The starting design is a nanobody (VHH) that lies across the strands of a DUF4258 domain-containing protein from Planctomycetia, reaching it with all three CDR loops and part of its framework.

Target sequence: MLFTQICWDLDDDPHGNVQHIADHDVSKEEVEEVLGHPEGIERSRSSGLLIAFGETTTGRLLAVVYEKIDDLCVYPVTAYEVE

Starting nanobody: DVQLVESGGGLVQAGGSLRLSCAASGFTFSDSLMYWGRQAPGKGREWVSGINSDGSSTAYASSVKGRFTISRDNAKNTLYLQMNNLKPEDTALYYCVKVEIDESPPYRDFELYQYWGQGTQVTVSS

Predicted starting complex, target first:
Amino acid sequence: MLFTQICWDLDDDPHGNVQHIADHDVSKEEVEEVLGHPEGIERSRSSGLLIAFGETTTGRLLAVVYEKIDDLCVYPVTAYEVE
Amino acid sequence: DVQLVESGGGLVQAGGSLRLSCAASGFTFSDSLMYWGRQAPGKGREWVSGINSDGSSTAYASSVKGRFTISRDNAKNTLYLQMNNLKPEDTALYYCVKVEIDESPPYRDFELYQYWGQGTQVTVSS
């Protein structure tokens, strides 16, 4: 595991990552499940952002796009259920 | 244009094995996140296994972990799924999927697209 904290914007920030991810029917908790125990990781060649993919405890496969802010913290940018 | 062509399905007895292949063209396969999905009769689609672009990371649905192995051969533009100890519950149309993240918008507006093959039927008899 390359980080110990996940950086969230305020829950009610309409421009924050919590609301953006919720618009895709993905919760903070589901993102944390995947980022804490990712099944696999991919790096975007064009942006350098990271994509963690993994199954939630409810059996959903998520792709979580995130970036490293520093050595210990990551910022979830967006997330999607992979059907 | 993205083309994904699956093969290797068939009828197999429970406990048996099959190896599925997916021939990919129309995109840079070695740069792409790929996965296998399946759809059983009367059910929605479900993911099975995924693999990152260089094959260094793999993921498995809990229902197949320990029985299925995903792999890729980037020199042949081919994705594979080795399925062992097959069960009747594994009966489904299996399809490979290319995942693309559209990075043309600002990165908070990225969109994920999925490109599907036509599928290959796997039928597991008891």
């Amino acid at each position: 595991m390359l980080f110990t904290q996940i950086c969230w914007d305020l829950d009610d920030d309409p421009h924050g990552n919590v609301q953006h991810i919720a618009d895709h029917d993905v919760s903070k908790e589901e993102v944390e499940e995947v980022l804490g125990h990712p099944e696999g990781i991919e790096r975007s060649r064009s942006s350098g952002l990271l994509i963690a993919f993994g199954e939630t405890t409810t059996g959903r496969l998520l792709a979580v796009v995130y970036e490293k802010i520093d050595d210990l913290c990551v910022y979830p940018v967006t997330a999607y259920e992979v059907e | 244009d993205v083309q994904l062509v699956e093969s290797g399905g068939g009828l197999v007895q429970a406990g048996g094995s099959l190896r599925l292949s997916c021939a990919a063209s129309g995109f840079t396969f070695s740069d792409s996140l790929m996965y296998w999905g399946r759809q059983a009769p009367g059910k929605g689609r479900e993911w099975v296994s995924g693999i990152n672009s260089d094959g260094s990371s793999t993921a498995y649905a809990s229902s197949v972990k320990g029985r299925f192995t995903i792999s890729r051969d980037n020199a042949k533009n081919t994705l594979y799924l080795q399925m062992n100890n097959l069960k009747p519950e594994d009966t489904a149309l299996y399809y490979c999927v290319k995942v693309e993240i559209d990075e043309s918008p600002p990165y908070r507006d990225f969109e994920l697209y999925q490109y599907w093959g036509q599928g290959t039927q796997v039928t597991v008899s008891s």

Every structure here is computed, and every change in binding is a prediction rather than a measurement. Residues are numbered sequentially along each chain, not by an antibody scheme.

The binder's Leu33, Asn52 and Ala59 gather around target Phe53, while its Asn52 and Ser53 form hydrogen bonds to the target's Ile41 backbone and Glu42, respectively. From CDR3, Ile101, Phe110 and Leu112 rest on target Ile51, Leu49 and Tyr80, in that order. Polar contacts lie alongside: binder Asp31 pairs with target Arg45, and binder Glu103 bonds to the target's Ser44, Ser46 and Ser47.

The first variant combines Gly50Leu, Thr58Asn and Leu112Val, and predicted affinity rises. Gly50 in CDR2 only grazes target Phe53, whereas leucine lies against the target's Phe53, Leu61 and Val82. Binder position 58 stays peripheral, and Val112 keeps the contact with target Tyr80. Elsewhere, binder Arg108 gains a salt bridge to target Glu67 as binder Asp31 loses its own. Covering a nonpolar patch with leucine is a plausible source of the gain, though the mutations are not tested separately. All three are carried forward in the running best.

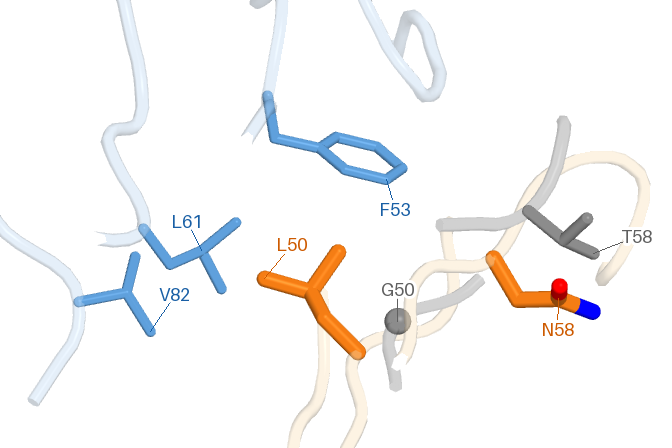
Gly50Leu and Thr58Asn, with old side chains in gray, new ones in orange, and target Phe53, Leu61 and Val82 in blue. In every panel, a dashed line is a polar contact in that particular model; a bond that most other predictions lack is treated as absent in the text.

With Leu50Gly, Phe110Leu and Val112Tyr, the design comes out behind in the prediction. No reliable pose emerges, so any explanation rests on the former contacts. Glycine gives up the packing around target Phe53, and leucine offers less surface than the binder's Phe110 ring to target Leu49 and Val77. The effect of the tyrosine cannot be separated from these changes.

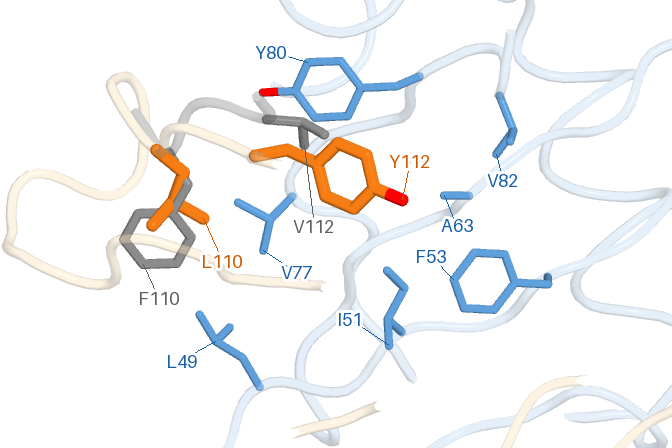
Phe110Leu and Val112Tyr, with target residues including Leu49, Val77, Tyr80 and Val82.

Ser53Arg, Ile101Val, Glu103Tyr and Glu111Phe together bring a large predicted loss, and the binder's placement becomes uncertain. In the running best, its Ser53 bonds to target Glu42, its Ile101 touches target Ile51 and Val65, and its Glu103 bonds to target Ser47. Arginine may be too long for the serine's niche despite its complementary charge, while valine trims a nonpolar contact.

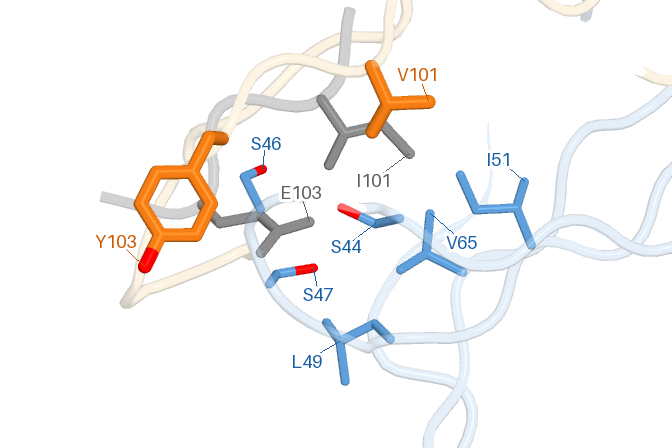
Glu103Tyr and Ile101Val beside target Ser44, Ser46, Ser47, Leu49, Ile51 and Val65.

A variant carrying Tyr35Leu, Leu50Arg and Val112Tyr underperforms badly in silico and yields no dependable structure. Binder Tyr35 lies against the target's terminal Val82 and Glu83, with a hydrogen bond to the Glu83 backbone that a leucine side chain cannot supply. Arginine at binder position 50 would also put a charge against a nonpolar patch, which is probably costly.

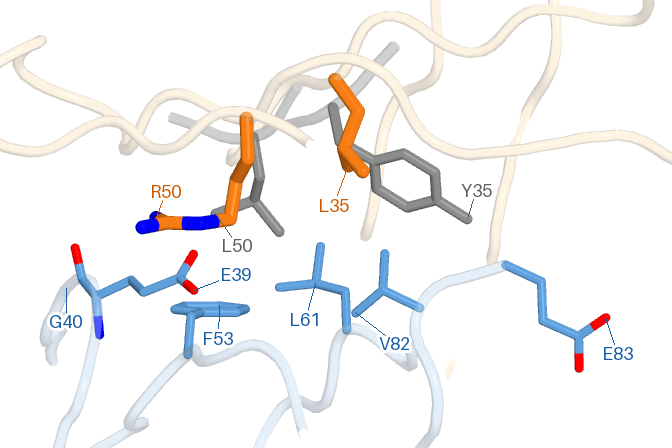
Leu50Arg and Tyr35Leu, with target residues including Phe53, Leu61, Val82 and Glu83.

When Leu33Thr is paired with Ser57Asp, predicted affinity falls. The new residues keep their respective partners, target Phe53 and Gly40, but their neighbors shift. Binder Leu50 loses target Leu61 and Val82, and binder Asn52 loses its bond to the target's Ile41 backbone. Gains elsewhere, including the restored salt bridge from binder Asp31, apparently do not compensate. Either mutation, or the pairing, could be responsible.

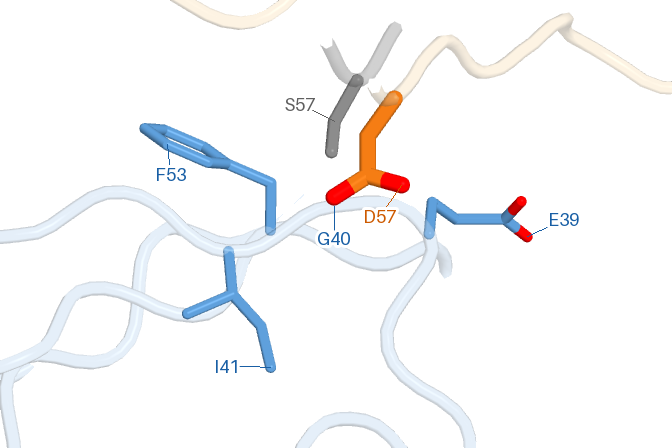
Ser57Asp beside target Glu39, Gly40, Ile41 and Phe53.

Asn52Tyr, Ser57Phe, Asn58Gln and Val112Gly leave the design far behind in the prediction, without a well-defined pose. The binder's compact Asn52 and Ser57 sit close to the target strand running from Gly40 to Glu42. Aromatic rings may crowd that strand and displace the backbone hydrogen bond, while glycine removes the side chain that meets target Tyr80.

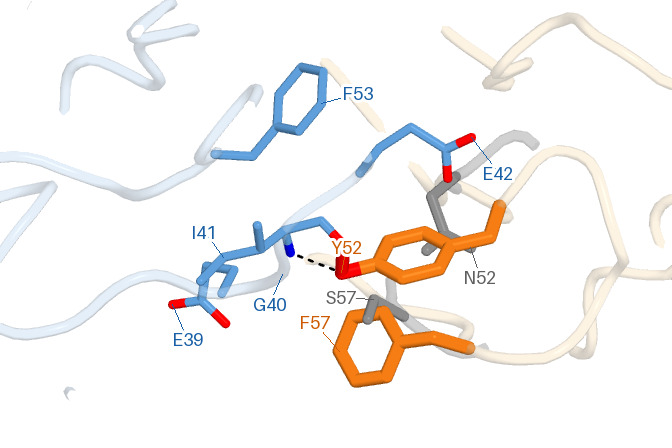
Asn52Tyr and Ser57Phe, with target Glu39 through Glu42 and Phe53.

The combination of Leu50Gly, Asn58Thr and Val112Glu lowers predicted affinity sharply, and the complex cannot be modelled with confidence. The first two mutations restore starting residues, so this is simply the starting design with glutamate in place of Leu112. Besides surrendering the packing of binder Leu50, it puts an acid where a nonpolar group meets target Tyr80, near the target's acidic tail. Both changes are plausibly unfavorable.

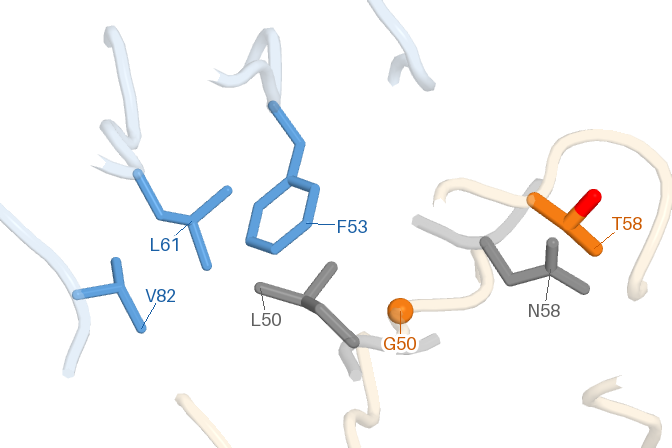
Leu50Gly and Asn58Thr, with target Phe53, Leu61 and Val82.

Ala59Ser with Asp109Phe produces a large predicted loss. Binder Ala59 rests on target Glu39 and Phe53, while binder Asp109 only brushes target His20. A hydroxyl may be awkward to bury beside the Phe53 ring, or the new phenylalanine may reshape CDR3. With no trustworthy pose, the contacts do not explain a loss of this size.

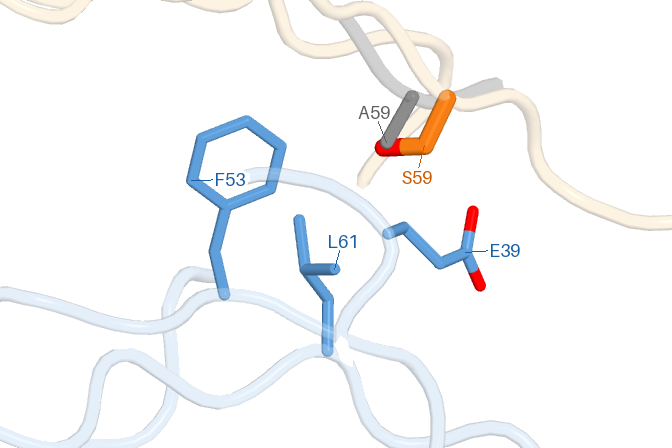
Ala59Ser beside target Glu39, Phe53 and Leu61.

Ser53Asn, Ile101Val, Val112Ile and Gln114Leu come next, and predicted affinity falls steeply. The binding mode is left unresolved. Asparagine can form hydrogen bonds, but its extra length may spoil the geometry that binder Ser53 has with target Glu42. Valine again shortens the side chain facing target Ile51 and Val65, whereas binder Gln114 has little contact to lose.

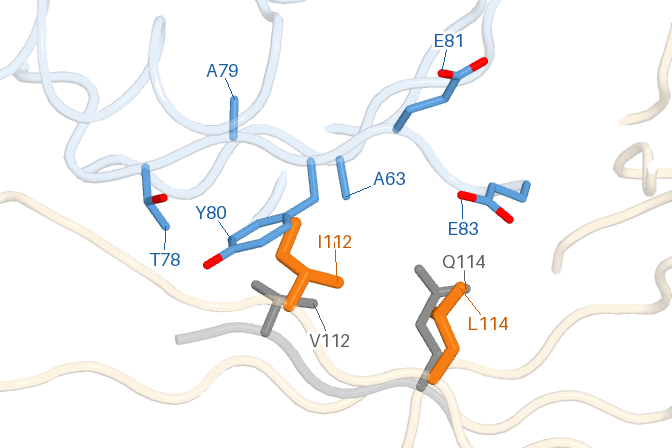
Val112Ile and Gln114Leu laid onto the earlier design's pose, with target residues including Tyr80, Glu81 and Glu83.

With Asp109Thr and Val112Tyr, the design comes out far ahead in the prediction. Binder Thr109 makes no lasting target contact, and Tyr112 takes over the packing on target Tyr80. Nearby, binder Ile101 now reaches that same tyrosine and binder Phe110 reaches target Val65, although a backbone bond between binder Trp47 and target Glu83 disappears. The pattern suggests that CDR3 settles more closely on the strands, helped by an aromatic contact, by one less negative charge near an acidic target, or by both. The pair joins the running best.

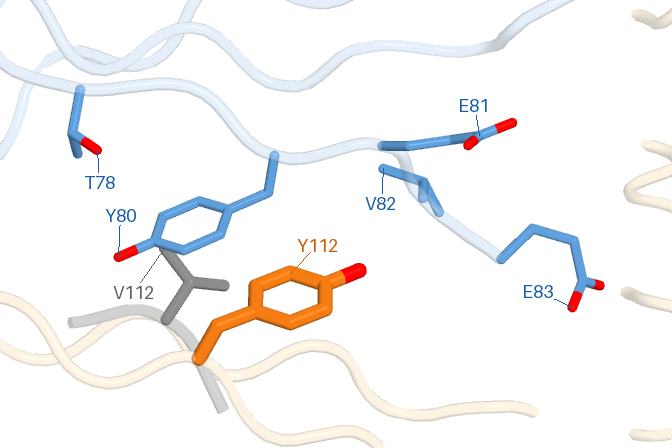
Val112Tyr beside target Thr78, Tyr80, Glu81, Val82 and Glu83.

Leu50Gly, Phe110Glu and Gln114Asp cause a large predicted loss, with no credible placement of the binder. In the running best, its Phe110 lies among target Leu49, Val65, Val77 and Thr78. A carboxylate there would presumably shed water without finding a countercharge, and the loss of binder Leu50 would thin the other nonpolar contact area at the same time.

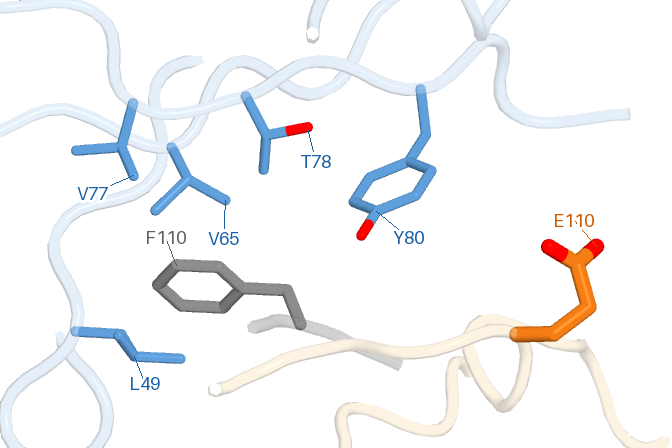
Phe110Glu laid onto the earlier design's pose, with target Leu49, Val65, Val77, Thr78 and Tyr80.

The variant with Ser30Asp, Arg108Pro and Tyr112Val underperforms in silico. Binder Asp30 gains a hydrogen bond through its backbone to target Arg45, but Pro108 abandons the salt bridge to target Glu67 and the contact with target Val77. Valine still meets target Tyr80, though with a smaller side chain, and binder Asp31 comes close to the like charge of target Glu42. These costs seem to outweigh the new bond.

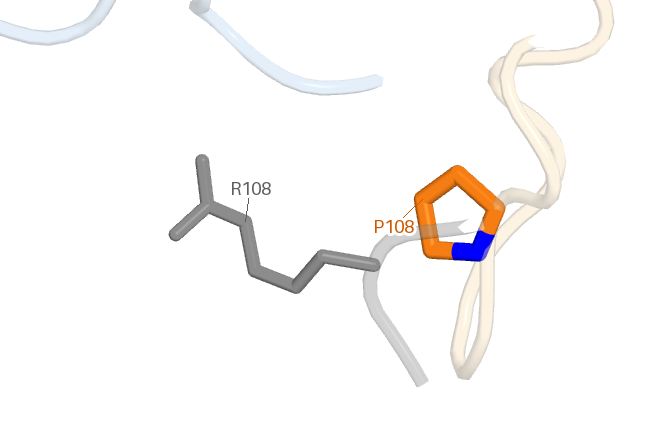
Arg108Pro, with the old binder laid onto the new pose and no target residue near enough to draw.

Tyr35Arg, Ser57Asp, Glu111Tyr and Tyr112Phe together give a predicted gain. Where binder Tyr35 touches only target Val82, arginine also reaches target Glu83 and bonds to its backbone, and a positive charge should suit this acidic chain end. Binder Phe112 spans target Tyr80 and Val82. The binder's Asp57 keeps serine's contacts with target Gly40 and Ile41, and its Tyr111 stays marginal. Meanwhile binder Asp102 picks up hydrogen bonds to target Ser44, Ser46 and Ser47, while binder Leu50 and Ile101 let go of target Val82 and Val65, respectively. No single mutation can claim the gain, and Ser57Asp has already appeared in a losing pair. All four enter the running best.

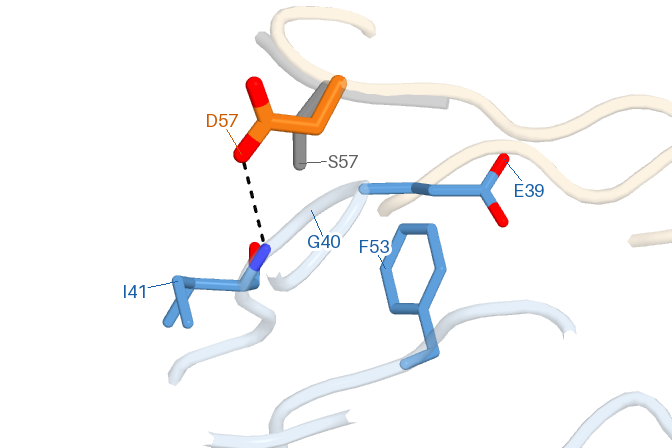
Ser57Asp with target Glu39, Gly40, Ile41 and Phe53.

With Leu33His, Arg35Tyr, Asn52Tyr and Arg108Thr, predicted affinity drops a long way and the pose becomes unreliable. Binder Leu33 and Asn52 both lie against target Glu42 and Phe53, where a more polar or a bulkier replacement may fit poorly. Threonine cannot keep the salt bridge to target Glu67. Tyr35 is accommodated in earlier designs, making it a less likely sole cause.

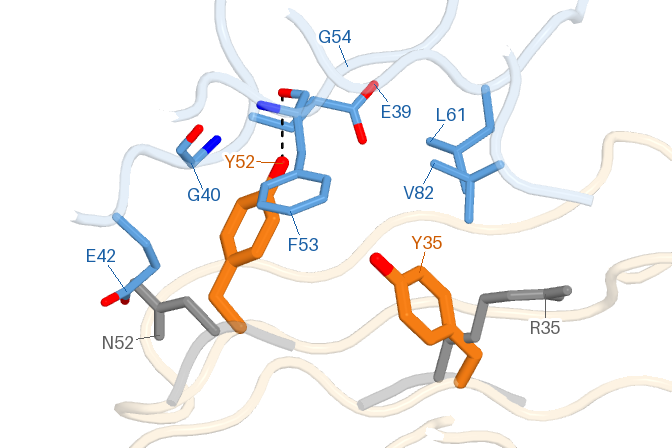
Arg35Tyr and Asn52Tyr, with target residues including Glu42, Phe53, Leu61 and Val82.

Leu50Arg plus Phe110Glu puts the design far behind in the prediction. No settled structure results, but the former contacts suggest a reason. Binder Leu50 covers target Phe53 and Leu61, and binder Phe110 covers the patch around target Leu49 and Val65. Each mutation offers a charge to a largely hydrocarbon surface.

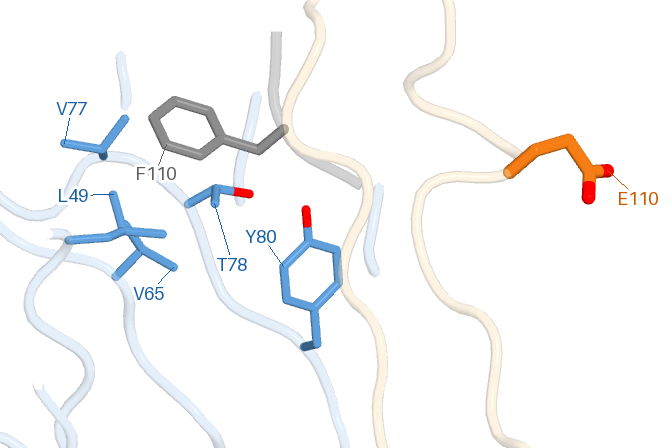
Phe110Glu placed on the earlier design's pose among target Leu49, Val65, Val77, Thr78 and Tyr80.

Pairing Leu50Pro with Phe112Tyr leads to a large predicted loss and an uncertain binding mode. Tyrosine at binder position 112 sits against target Tyr80 in an earlier running best, so suspicion falls mainly on the proline. It lacks leucine's reach toward target Phe53 and Leu61 and, having no backbone NH, may distort the binder's own strand.

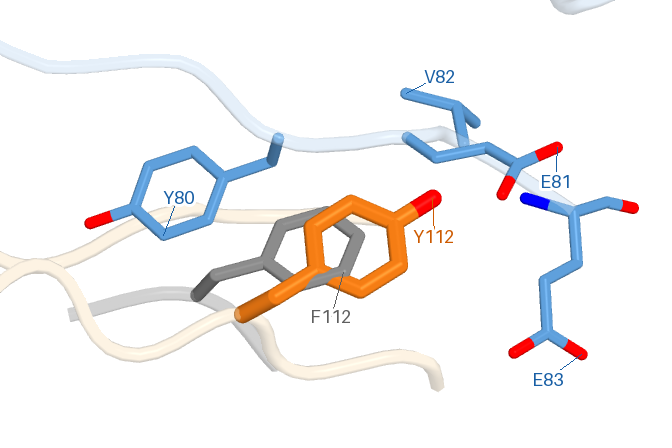
Phe112Tyr laid onto the earlier design's pose, with target Tyr80 through Glu83.

Arg35Lys, Asn52Gln, Ser53Ile and Phe110Leu make a variant that underperforms heavily in silico and cannot be placed reliably. Most of these swaps preserve chemical class while changing shape. Lysine and glutamine may miss the bonds to the target backbone at Glu83 and Ile41, and leucine may underfill the site around target Val65. Isoleucine has no hydroxyl to offer target Glu42.

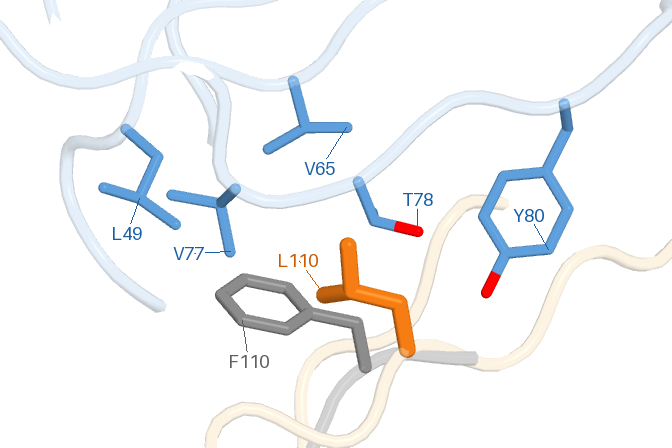
Phe110Leu among target Leu49, Val65, Val77, Thr78 and Tyr80.

After Asp31Ser, Leu50Phe, Asp57Tyr and Ile101Leu, predicted affinity is much lower, again without a dependable pose. Serine forfeits the salt bridge to target Arg45. The new rings may overfill the space beside target Phe53 and Gly40, and leucine branches differently from the isoleucine that fits against target Ile51 and Tyr80. Their separate shares are unknown.

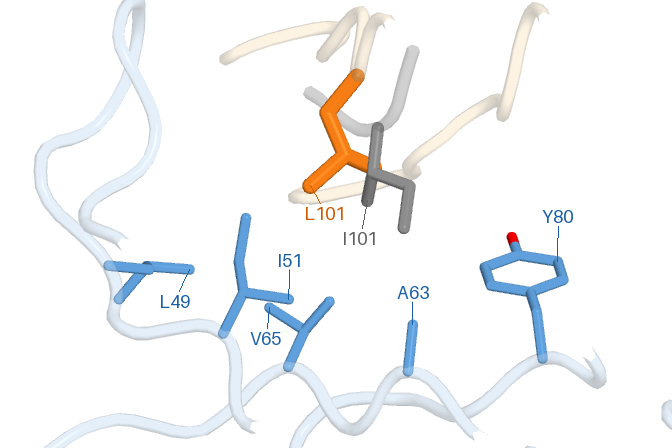
Ile101Leu beside target Leu49, Ile51, Ala63, Val65 and Tyr80.

Ser53Val with Asp57Ser comes out far behind in the prediction, and its arrangement on the target is unclear. Serine at binder position 57 makes the same contacts as aspartate in the previous running best, which points toward position 53. Valine there replaces the hydroxyl that bonds to target Glu42 with a branched nonpolar group, probably a poor neighbor for a carboxylate.

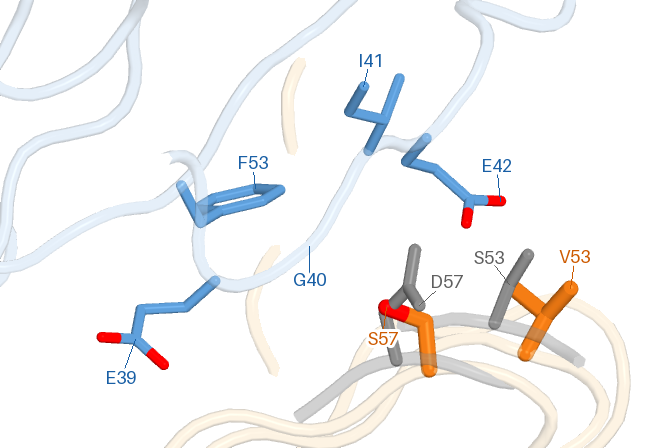
Asp57Ser and Ser53Val, with target Glu39 through Glu42 and Phe53.

The best design overall is the one completed by Tyr35Arg, Ser57Asp, Glu111Tyr and Tyr112Phe. Relative to the start, it carries Tyr35Arg, Gly50Leu, Ser57Asp, Thr58Asn, Asp109Thr, Glu111Tyr and Leu112Phe. It far outperforms the starting nanobody in silico, and its interface is predicted with moderate confidence.

Final nanobody: DVQLVESGGGLVQAGGSLRLSCAASGFTFSDSLMRWGRQAPGKGREWVSLINSDGSDNAYASSVKGRFTISRDNAKNTLYLQMNNLKPEDTALYYCVKVEIDESPPYRTFYFYQYWGQGTQVTVSS

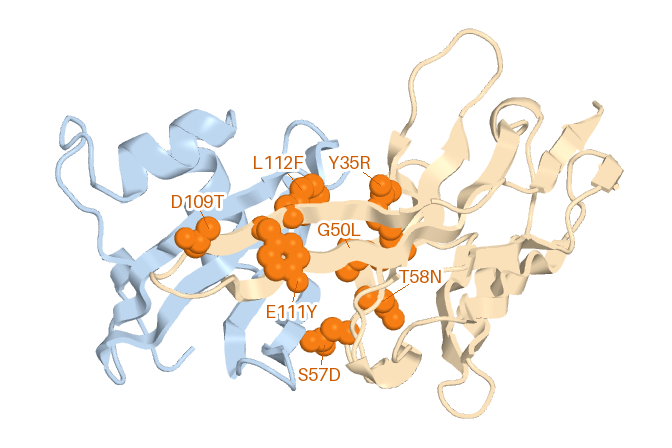
The final complex, with the target in pale blue, the binder in pale orange, and side chains that differ from the start as orange spheres.

The predictions favor a binder that covers the nonpolar parts of the target's strands with well-fitted hydrophobic side chains. Around target Phe53 and Leu61, that means leucines at binder positions 33 and 50, supported by Trp47 and a small Ala59. Across target Leu49, Ile51, Val65, Val77 and Tyr80, it means Ile101, Phe110 and an aromatic residue at 112 in the binder, where both tyrosine and phenylalanine feature in predicted gains.

Beside these patches, the favored residues are compact and polar. Binder Asn52 and Asp57 bond to the target's Ile41 backbone, a role serine can also fill at 57, while binder Ser53 bonds to target Glu42 and binder Asp102 to the target's cluster of serines. Charges appear to suit places where they have a partner: binder Asp31 with target Arg45, binder Arg108 with target Glu67, and binder Arg35 at the target's acidic end.

Because every variant changes several residues, what to avoid is inferred from recurring patterns. The predictions disfavor charge at binder positions 50 and 110, glycine or proline at 50, a smaller side chain at 101 or 110, aromatic bulk at 52 and 57, and loss of Arg108. Every variant that replaces the binder's Asn52 or Ser53 shows a large predicted loss, so those short hydrogen-bonding side chains are best kept.